# Substitutions in a minibinder designed against a DUF4440 domain-containing protein

The target was a DUF4440 domain-containing protein from Rhodobacterales.

Target sequence: MIDRPEEMPAAFRAAWMERDASMLASLFAEDADFVNVVGLWWRRRGQIEASHAYGFDRIFANSTLRVGRTRVRRLGDDVAVVHVRFTLEGQRGPDAAELGIRRTVMTFVMSRRDRGWLCVAAQNTDIHERAETMAARSEGLTPTDYREN

Starting binder sequence: NAAQEYLAEILAKAQRAIDAGDVAKTLRLLEQLQTFIIQVVANNADGGSDDDDDGELGTSGFDVEELDKILEELVAQYFELKAKQ

In silico complex, binder last:
């Protein structure tokens, strides 16, 4: 359990770099919500652990996660909202090909407990640097920038 | 059930993309299948349920090991298709 809410990004990265799904899941409350970049919604610590264990064995086995800009907003003494930019390298598709660099913004809602802080809700969002929105098309969602000159 | 129908649709679309020689579409469908497997992994960790009261895919008795094997077989076909390009 972490001592301060601003430690969450580093703690998440540390578990990621160890491929330790149990360590990662221990940062979350038992009933935490976790929404990944494609909208999969895990509603318990056990689901967060199992899904990351699968990912660490396959698509993220050789990946690196870096912590970028972080912002912490405190809502009184017992709640904090943490935003962090993550850079992910070395993700592999089902064909084992290394994918390009992926950047996200992740939100962690942190709650104070008797012995530290736990994450009660997390949401991860891909950064699409040249897009303002997503467009649903016959081939799926596509990053779109209606502002393009 | 809804999850079985969704899986069948992904597999049918993947076979059609392979038959059409569409390398990029085939890969996207394999990525979709892998995402489905992750959802199965998570749902199995929650004790498994066939009901979905908010419209999401329900938990099923899917075997993750069997799904991974299906994915591997389709990846092999993808590589055969890619080699012909």
């Amino acid at each position: 359990m972490i001592d301060r809410p601003e430690e969450m990004p580093a703690a998440f990265r540390a578990a990621w770099m160890e491929r330790d799904a149990s360590m990662l899941a221990s940062l979350f409350a038992e009933d935490a919500d976790f929404v990944n970049v494609v909208g999969l919604w895990w509603r318990r610590r056990g689901q967060i652990e199992a899904s990351h264990a699968y990912g660490f064995d396959r698509i993220f086995a050789n990946s690196t996660l870096r912590v970028g800009r972080t912002r912490v907003r405190r809502l009184g003494d017992d709640v904090a909202v943490v935003h962090v930019r993550f850079t992910l390298e070395g993700q592999r598709g089902p064909d084992a090909a290394e994918l390009g660099i992926r950047r996200t913004v992740m939100t962690f809602v942190m709650s104070r407990r008797d012995r530290g802080w736990l994450c009660v809700a997390a949401q991860n969002t891909d950064i699409h640097e040249r897009a303002e929105t997503m467009a649903a098309r016959s081939e799926g969602l596509t990053p779109t920038d209606y502002r393009e000159n | 059930n809804a999850a079985q129908e969704y899986l069948a649709e992904i597999l049918a679309k993947a076979q059609r993309a392979i038959d059409a020689g569409d390398v990029a579409k085939t890969l996207r469908l394999l990525e979709q299948l892998q995402t489905f497997i992750i959802q199965v992994v998570a749902n199995n960790a929650d004790g498994g349920s066939d009901d979905d009261d908010d419209g999401e895919l329900g938990t099923s008795g899917f075997d993750v090991e069997e799904l991974d094997k299906i994915l591997e077989e389709l990846v092999a076909q993808y590589f055969e298709l890619k080699a012909k390009q």

All structures and binding effects here are model predictions, and experiments might show otherwise.

## Binder helix 2 and the adjoining loop

The I37E/D54M variant's predicted affinity was far lower than that of the parent, the best design so far, which stayed in place. In binder helix 2, Ile37 had rested against target Tyr54, while Asp54 in the binder's loop only grazed target Trp41 and Arg43. The variant could not be placed reliably on the target. A carboxylate is probably a poor partner for an aromatic ring, although the two substitutions were not separated.

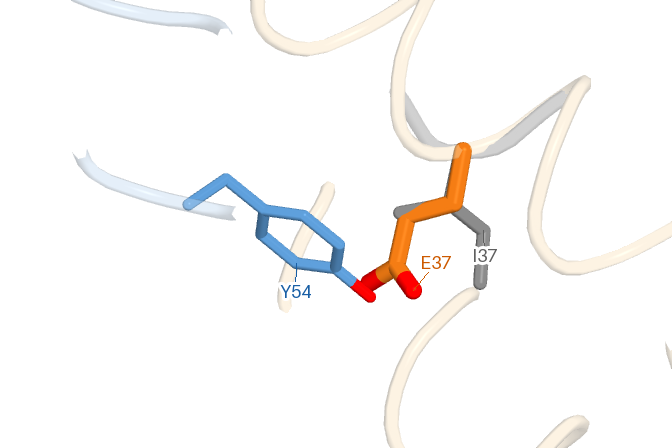
I37E near target Tyr54, overlaid on the parent's pose, with the old side chain in gray, the new one in orange and target residues in blue. Throughout, dashed lines are the polar contacts of just the one model drawn; only those that persist from model to model count as bonds in the text.

Following V41W and N43Q, the target was expected to be bound much more weakly. Trp41 in helix 2 kept valine's contacts with target Ala50 and Tyr54 and added a hydrogen bond to the Ala50 backbone. Binder Gln43, like the asparagine, hardly reached target Gln47. Binder Ile38 gained target Ser51, but Gln47 lost its backbone hydrogen bond from binder Ala42 and its contact with binder Asp46. The bulky indole may have nudged this end of the helix away.

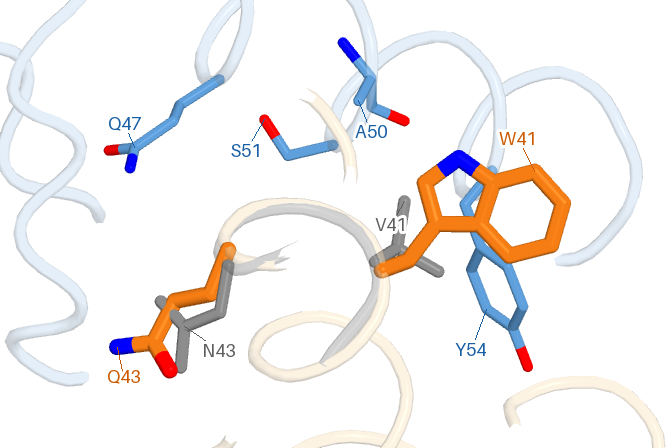
V41W and N43Q with target Gln47, Ala50, Ser51 and Tyr54.

Swapped into the parent, Q39P and D46N severely impaired predicted binding. Binder Gln39 had lain against target Leu40 and Asp46 against target Gln47, but no dependable complex emerged for the variant. Proline lacks the amide hydrogen needed in mid-helix, so distortion of helix 2 was a likelier cause than the mild change to asparagine.

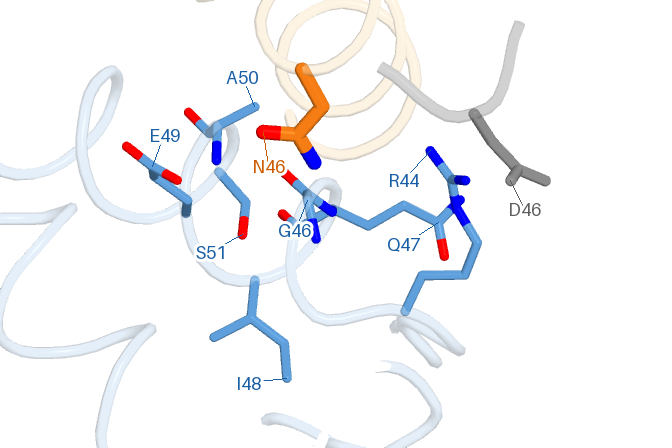
D46N overlaid on the parent's pose, with target Arg44 and Gly46 through Ser51.

Modelling E31D with V41N suggested far poorer binding. In helix 2, Glu31 had touched target Pro94 and Val41 had met target Ala50 and Tyr54; the variant's placement was uncertain. Both new residues are short, polar and less suited to helices, so either could have weakened these largely nonpolar contacts.

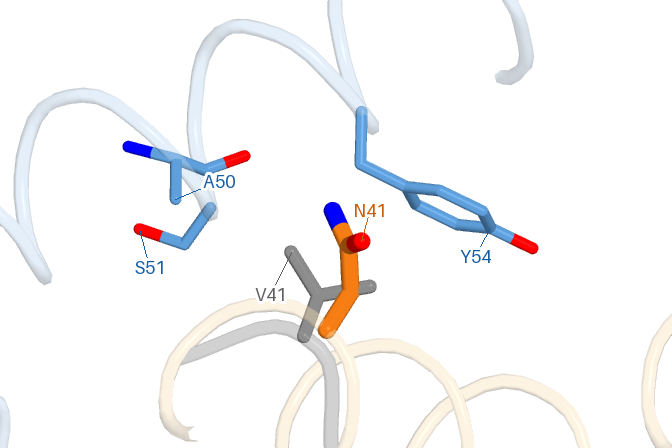
V41N overlaid on the parent's pose, beside target Ala50, Ser51 and Tyr54.

## Binder Ala42 and the surrounding contacts

Once L30I, V41F and A42T were in the sequence, computed affinity was far lower. Binder Leu30 had contacted target Pro94, and Val41 target Ala50 and Tyr54. Binder Ala42 had nestled against target Trp42 while its backbone hydrogen-bonded to target Gln47. No convincing binding mode remained. Larger side chains at adjacent positions may have crowded the interface, and isoleucine and threonine both add branching close to the helical backbone.

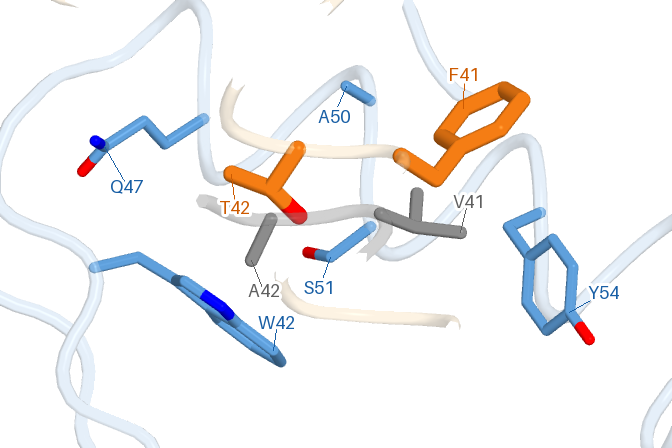
V41F and A42T with target Trp42, Gln47, Ala50, Ser51 and Tyr54.

The R28W/A42Q variant also appeared, in the model, to have much lower affinity than the parent. Trp28 in helix 2 reached target Glu139, where arginine had made no stable contact. Binder Gln42 retained alanine's interactions, lay along target Gln47, and hydrogen-bonded to target Trp42 and the backbone of target Trp41. Binder Ala45 also met Gln47. The contacts did not explain the decline, and a richer interface was no guarantee of a better prediction.

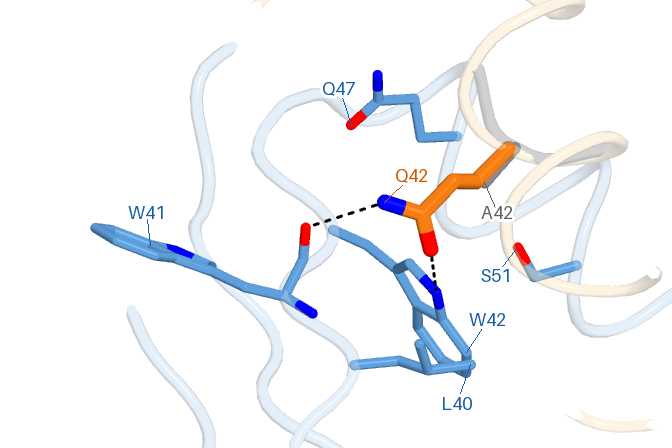
A42Q with target Leu40, Trp41, Trp42, Gln47 and Ser51.

Following A42V and A45V, predicted binding was weaker than the parent's. Binder Val42 touched target Trp42, Gln47 and Ser51 but lacked the backbone hydrogen bond to Gln47. Binder Val45 pressed on target Gly46 and Gln47, which alanine had only skimmed. Binder Gln34 gained target Tyr54, while Ile38 lost target Leu40 and Asp46 lost Gln47. The branched side chains seemed to shift the helix, exchanging established contacts for less useful ones.

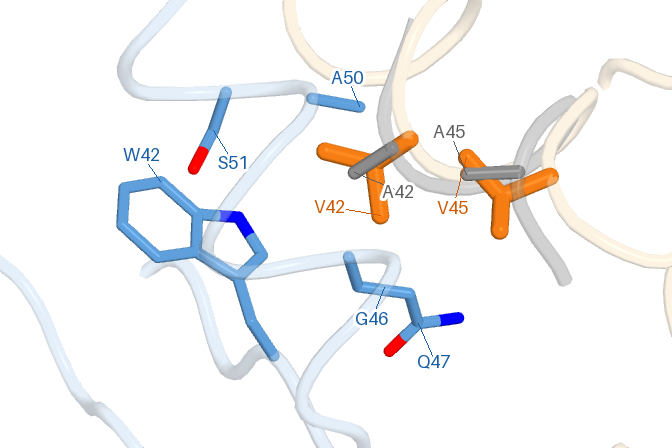
A42V and A45V with target Trp42, Gly46, Gln47, Ala50 and Ser51.

Introducing A42G and E56D sharply reduced computed binding, and the variant had no well-defined position on the target. Glycine removed the methyl group that had met target Trp42 and probably loosened the helix. In the binder's loop, the shorter aspartate may have strained the salt bridge between Glu56 and target Arg43. With no variant yet adopted, the starting design remained the parent.

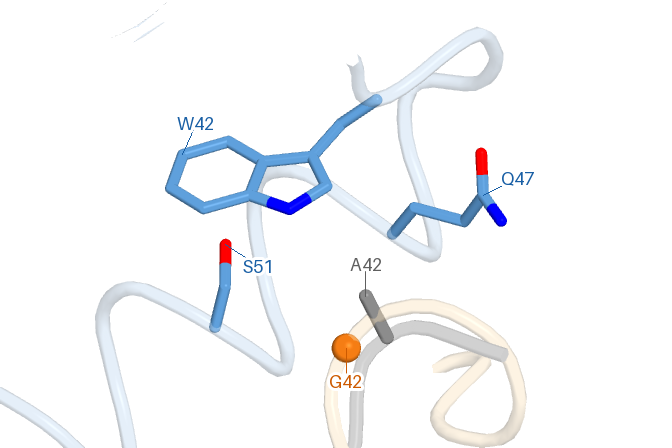
A42G overlaid on the parent's pose, near target Trp42, Gln47 and Ser51.

## The target loop at Pro94 and Asp95

Modelling Y6R with L27Y suggested better binding, and this variant became the parent. Position 6 in binder helix 1 made no persistent target contact with either side chain. Tyr27 in helix 2 lay against target Pro94 and Asp95, as leucine had, while binder Val75 lost Pro94. Aromatic rings stack well on proline, which may explain the gain, but an indirect contribution from Arg6 could not be excluded.

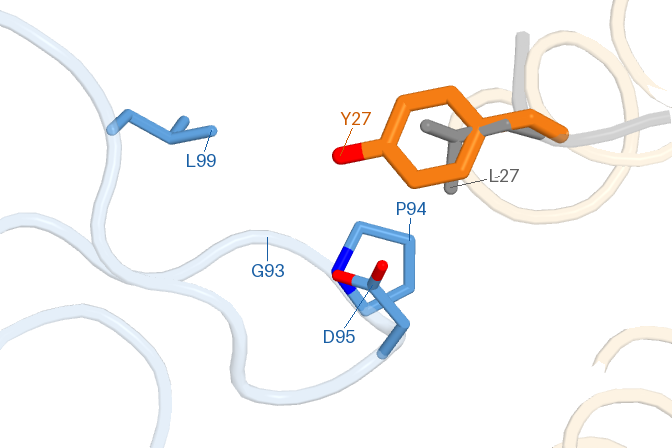
L27Y with target Gly93, Pro94, Asp95 and Leu99.

With R28L, Q34K and E56K in the sequence, expected affinity fell far below the new parent's. Binder Leu28 lost arginine's marginal contact with target Glu139. Gln34 in helix 2 had rested on target Pro94, whereas lysine only brushed target Arg92, Gly93 and Pro94. Binder Glu56 had no stable partner in this parent, but Lys56 brought a positive charge close to target Arg43. Repulsion and poorer packing plausibly outweighed a new salt bridge between binder Lys82 and target Glu98.

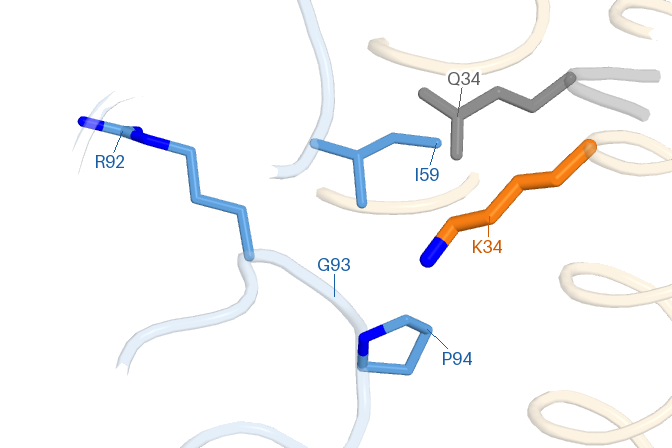
Q34K with target Ile59, Arg92, Gly93 and Pro94.

The E56Y/Y78R variant's computed affinity was likewise far below the parent's, and its binding mode was unresolved. It lacked both the loop's acidic Glu56 and the helix 3 ring that had contacted target Asp95. Arginine might in principle pair with that aspartate, but nothing supported this, and the cause of the decline remained unclear.

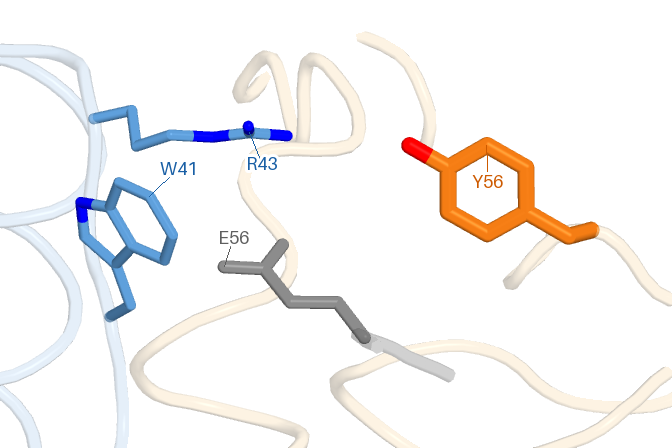
E56Y overlaid on the parent's pose, near target Trp41 and Arg43.

Following L30F and Y78E, the target was predicted to be bound about as well as by the parent, which was retained. Binder Phe30 took over leucine's contact with target Pro94, and binder Leu71 also reached that proline. Target Asp95 lost its contacts with binder positions 78 and 79. Either Tyr78 contributed little or improved packing around Pro94 offset its removal.

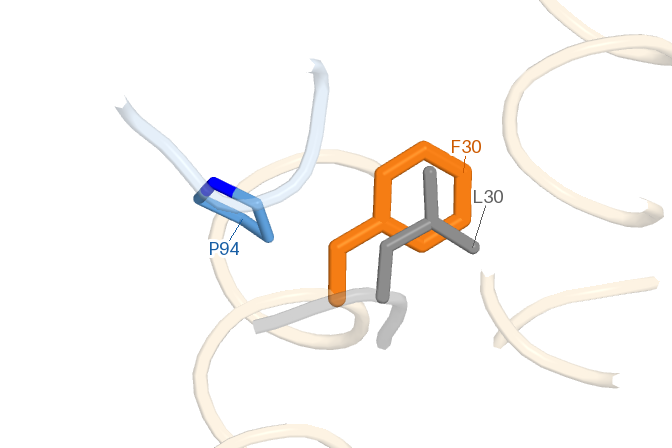
L30F beside target Pro94.

## The middle of helix 2 and its neighbours

Placed in the parent, Q34Y and V41I greatly weakened modelled binding. Binder Tyr34 left target Pro94 for target Tyr54, Arg58 and Ile59. Binder Ile41 kept the contacts with target Ala50 and Tyr54, while target Trp42 lost binder Ala42 and met Ile38 instead. As with lysine at position 34, the contact with Pro94 suffered, although the extra bulk at position 41 could also have been responsible.

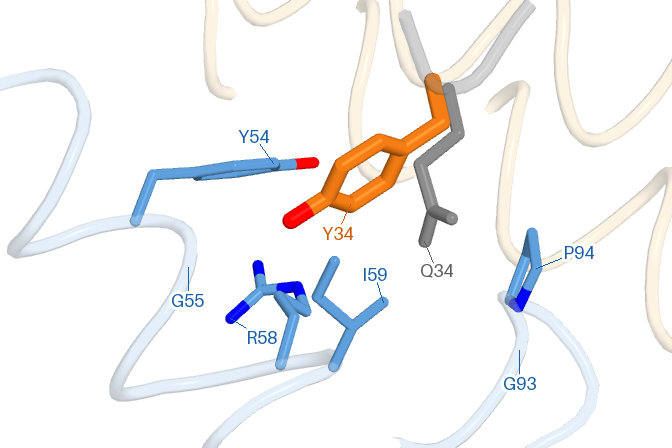
Q34Y with target Tyr54, Gly55, Arg58, Ile59, Gly93 and Pro94.

Modelling I38M with E56N suggested poorer binding. Binder Ile38 had bridged target Leu40 and Tyr54; methionine kept Leu40 but exchanged Tyr54 for target Trp42. In the binder's loop, Asn56 lay against target Trp41 and hydrogen-bonded to its backbone, and Asp54 also reached that tryptophan. These additions apparently did not compensate for losing isoleucine's compact fit or the loop's negative charge.

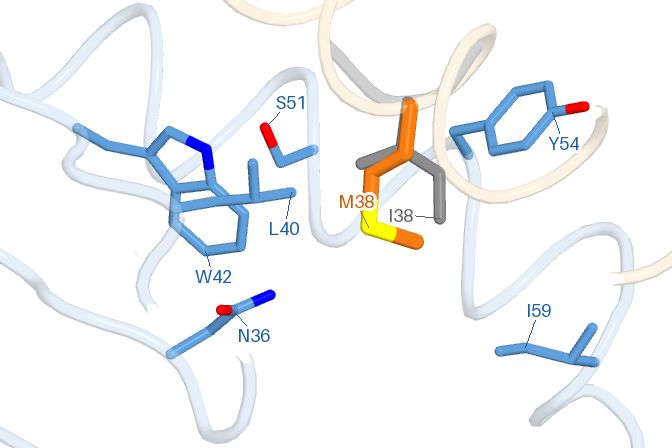
I38M with target Asn36, Leu40, Trp42, Ser51, Tyr54 and Ile59.

Once Q34E and V41W were present, predicted affinity was much lower. No reliable complex was obtained, so the fate of the binder's contacts with target Pro94, Ala50 and Tyr54 was unknown. Tryptophan at position 41 had now accompanied a large decline with different partners, consistent with limited room there, though the new charge at position 34 may have contributed.

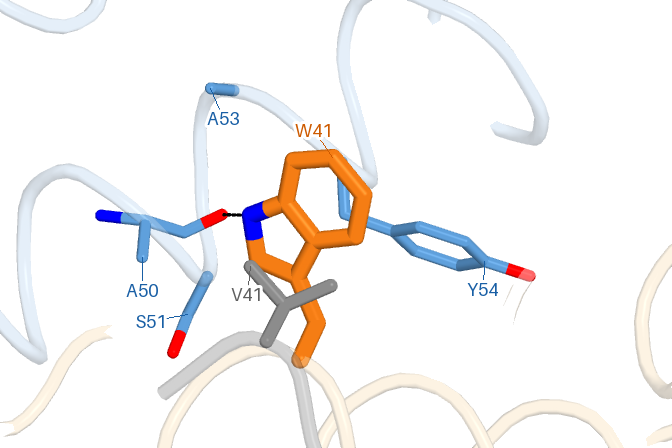
V41W with target Ala50, Ser51, Ala53 and Tyr54.

The L30P/D54E variant's expected affinity was far lower than the parent's. Binder Pro30 still touched target Pro94, and binder Val75 regained it. However, binder Tyr27 lost both Pro94 and Asp95, and Tyr78 lost Asp95. The loop's Glu54 gave up only a faint contact with target Arg43. Proline probably distorted helix 2 and displaced the neighbouring residues that held the target loop.

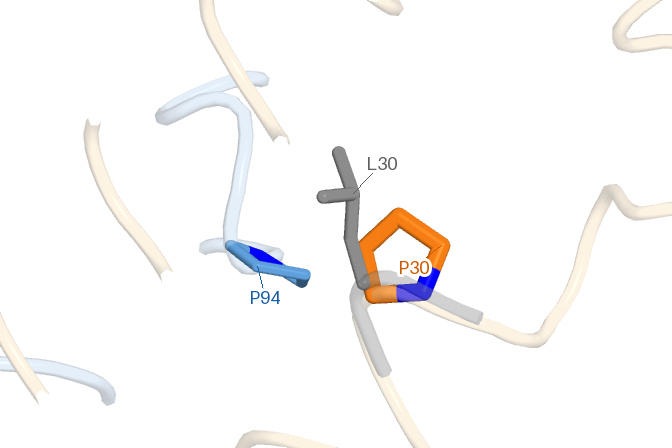
L30P beside target Pro94.

Following T35I, S49D and F79K, the target was predicted to be bound better, and the variant replaced the parent. In helix 2, Thr35 had touched target Leu40, whereas isoleucine covered both Leu40 and target Val38. The binder's loop lost the slight contact between Ser49 and target Arg43, and Lys79 in helix 3 only grazed target Asp95, against which phenylalanine had rested. Replacing a hydroxyl with hydrocarbon beside a nonpolar patch was the most direct explanation, although no variant isolated it.

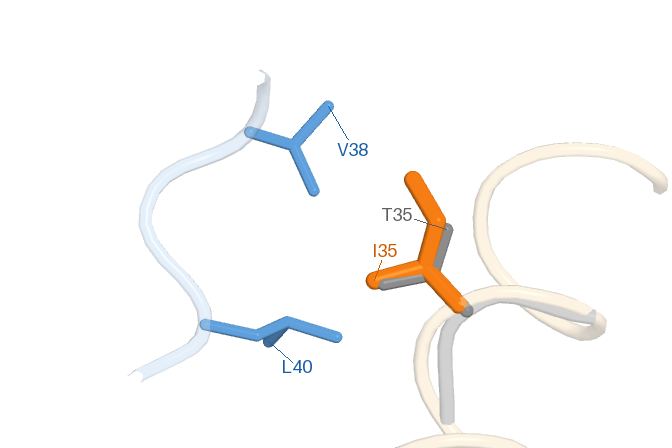
T35I with target Val38 and Leu40.

## The interface as a whole

The best design carried Y6R, L27Y, T35I, S49D and F79K. It was predicted to bind better than the starting design, with a confidently modelled interface.

Final binder sequence: NAAQERLAEILAKAQRAIDAGDVAKTYRLLEQLQIFIIQVVANNADGGDDDDDDGELGTSGFDVEELDKILEELVAQYKELKAKQ

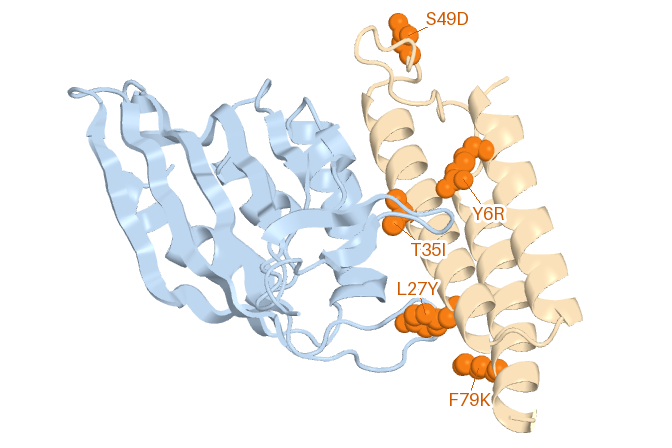
The final complex, with the target in pale blue, the binder in pale orange and side chains that differ from the start as orange spheres.

The predictions favored an intact helix 2 spanning the target's nonpolar patches, though every variant combined substitutions and individual preferences remain inferences. Target Pro94 was covered by binder Tyr27, Leu30, Glu31 and Gln34, with Gln34 also reaching target Ile59. An aromatic ring appeared to suit position 27 and was tolerated at 30, while glutamine fared best at 34. Target Val38 and Leu40 favored a hydrophobic side chain such as isoleucine at 35, with binder Ile38 and Gln39 also meeting Leu40.

Around target Tyr54, the predictions favored compact aliphatic residues: binder Ile37, Ile38 and Val41. Binder Asp68 added a hydrogen bond to Tyr54 and a salt bridge to target Arg58, but was never varied. Alanine was the preferred residue at position 42, fitting against target Trp42 while its backbone bonded to target Gln47, which binder Asp46 also touched. The helix 3 contacts with target Asp95 seemed more adaptable.

The models disfavored proline within helix 2, charge at position 37, larger or polar residues at 41, any tested departure from alanine at 42, and positive charge near target Arg43. Added contacts generally did not help when they displaced those already made by helix 2.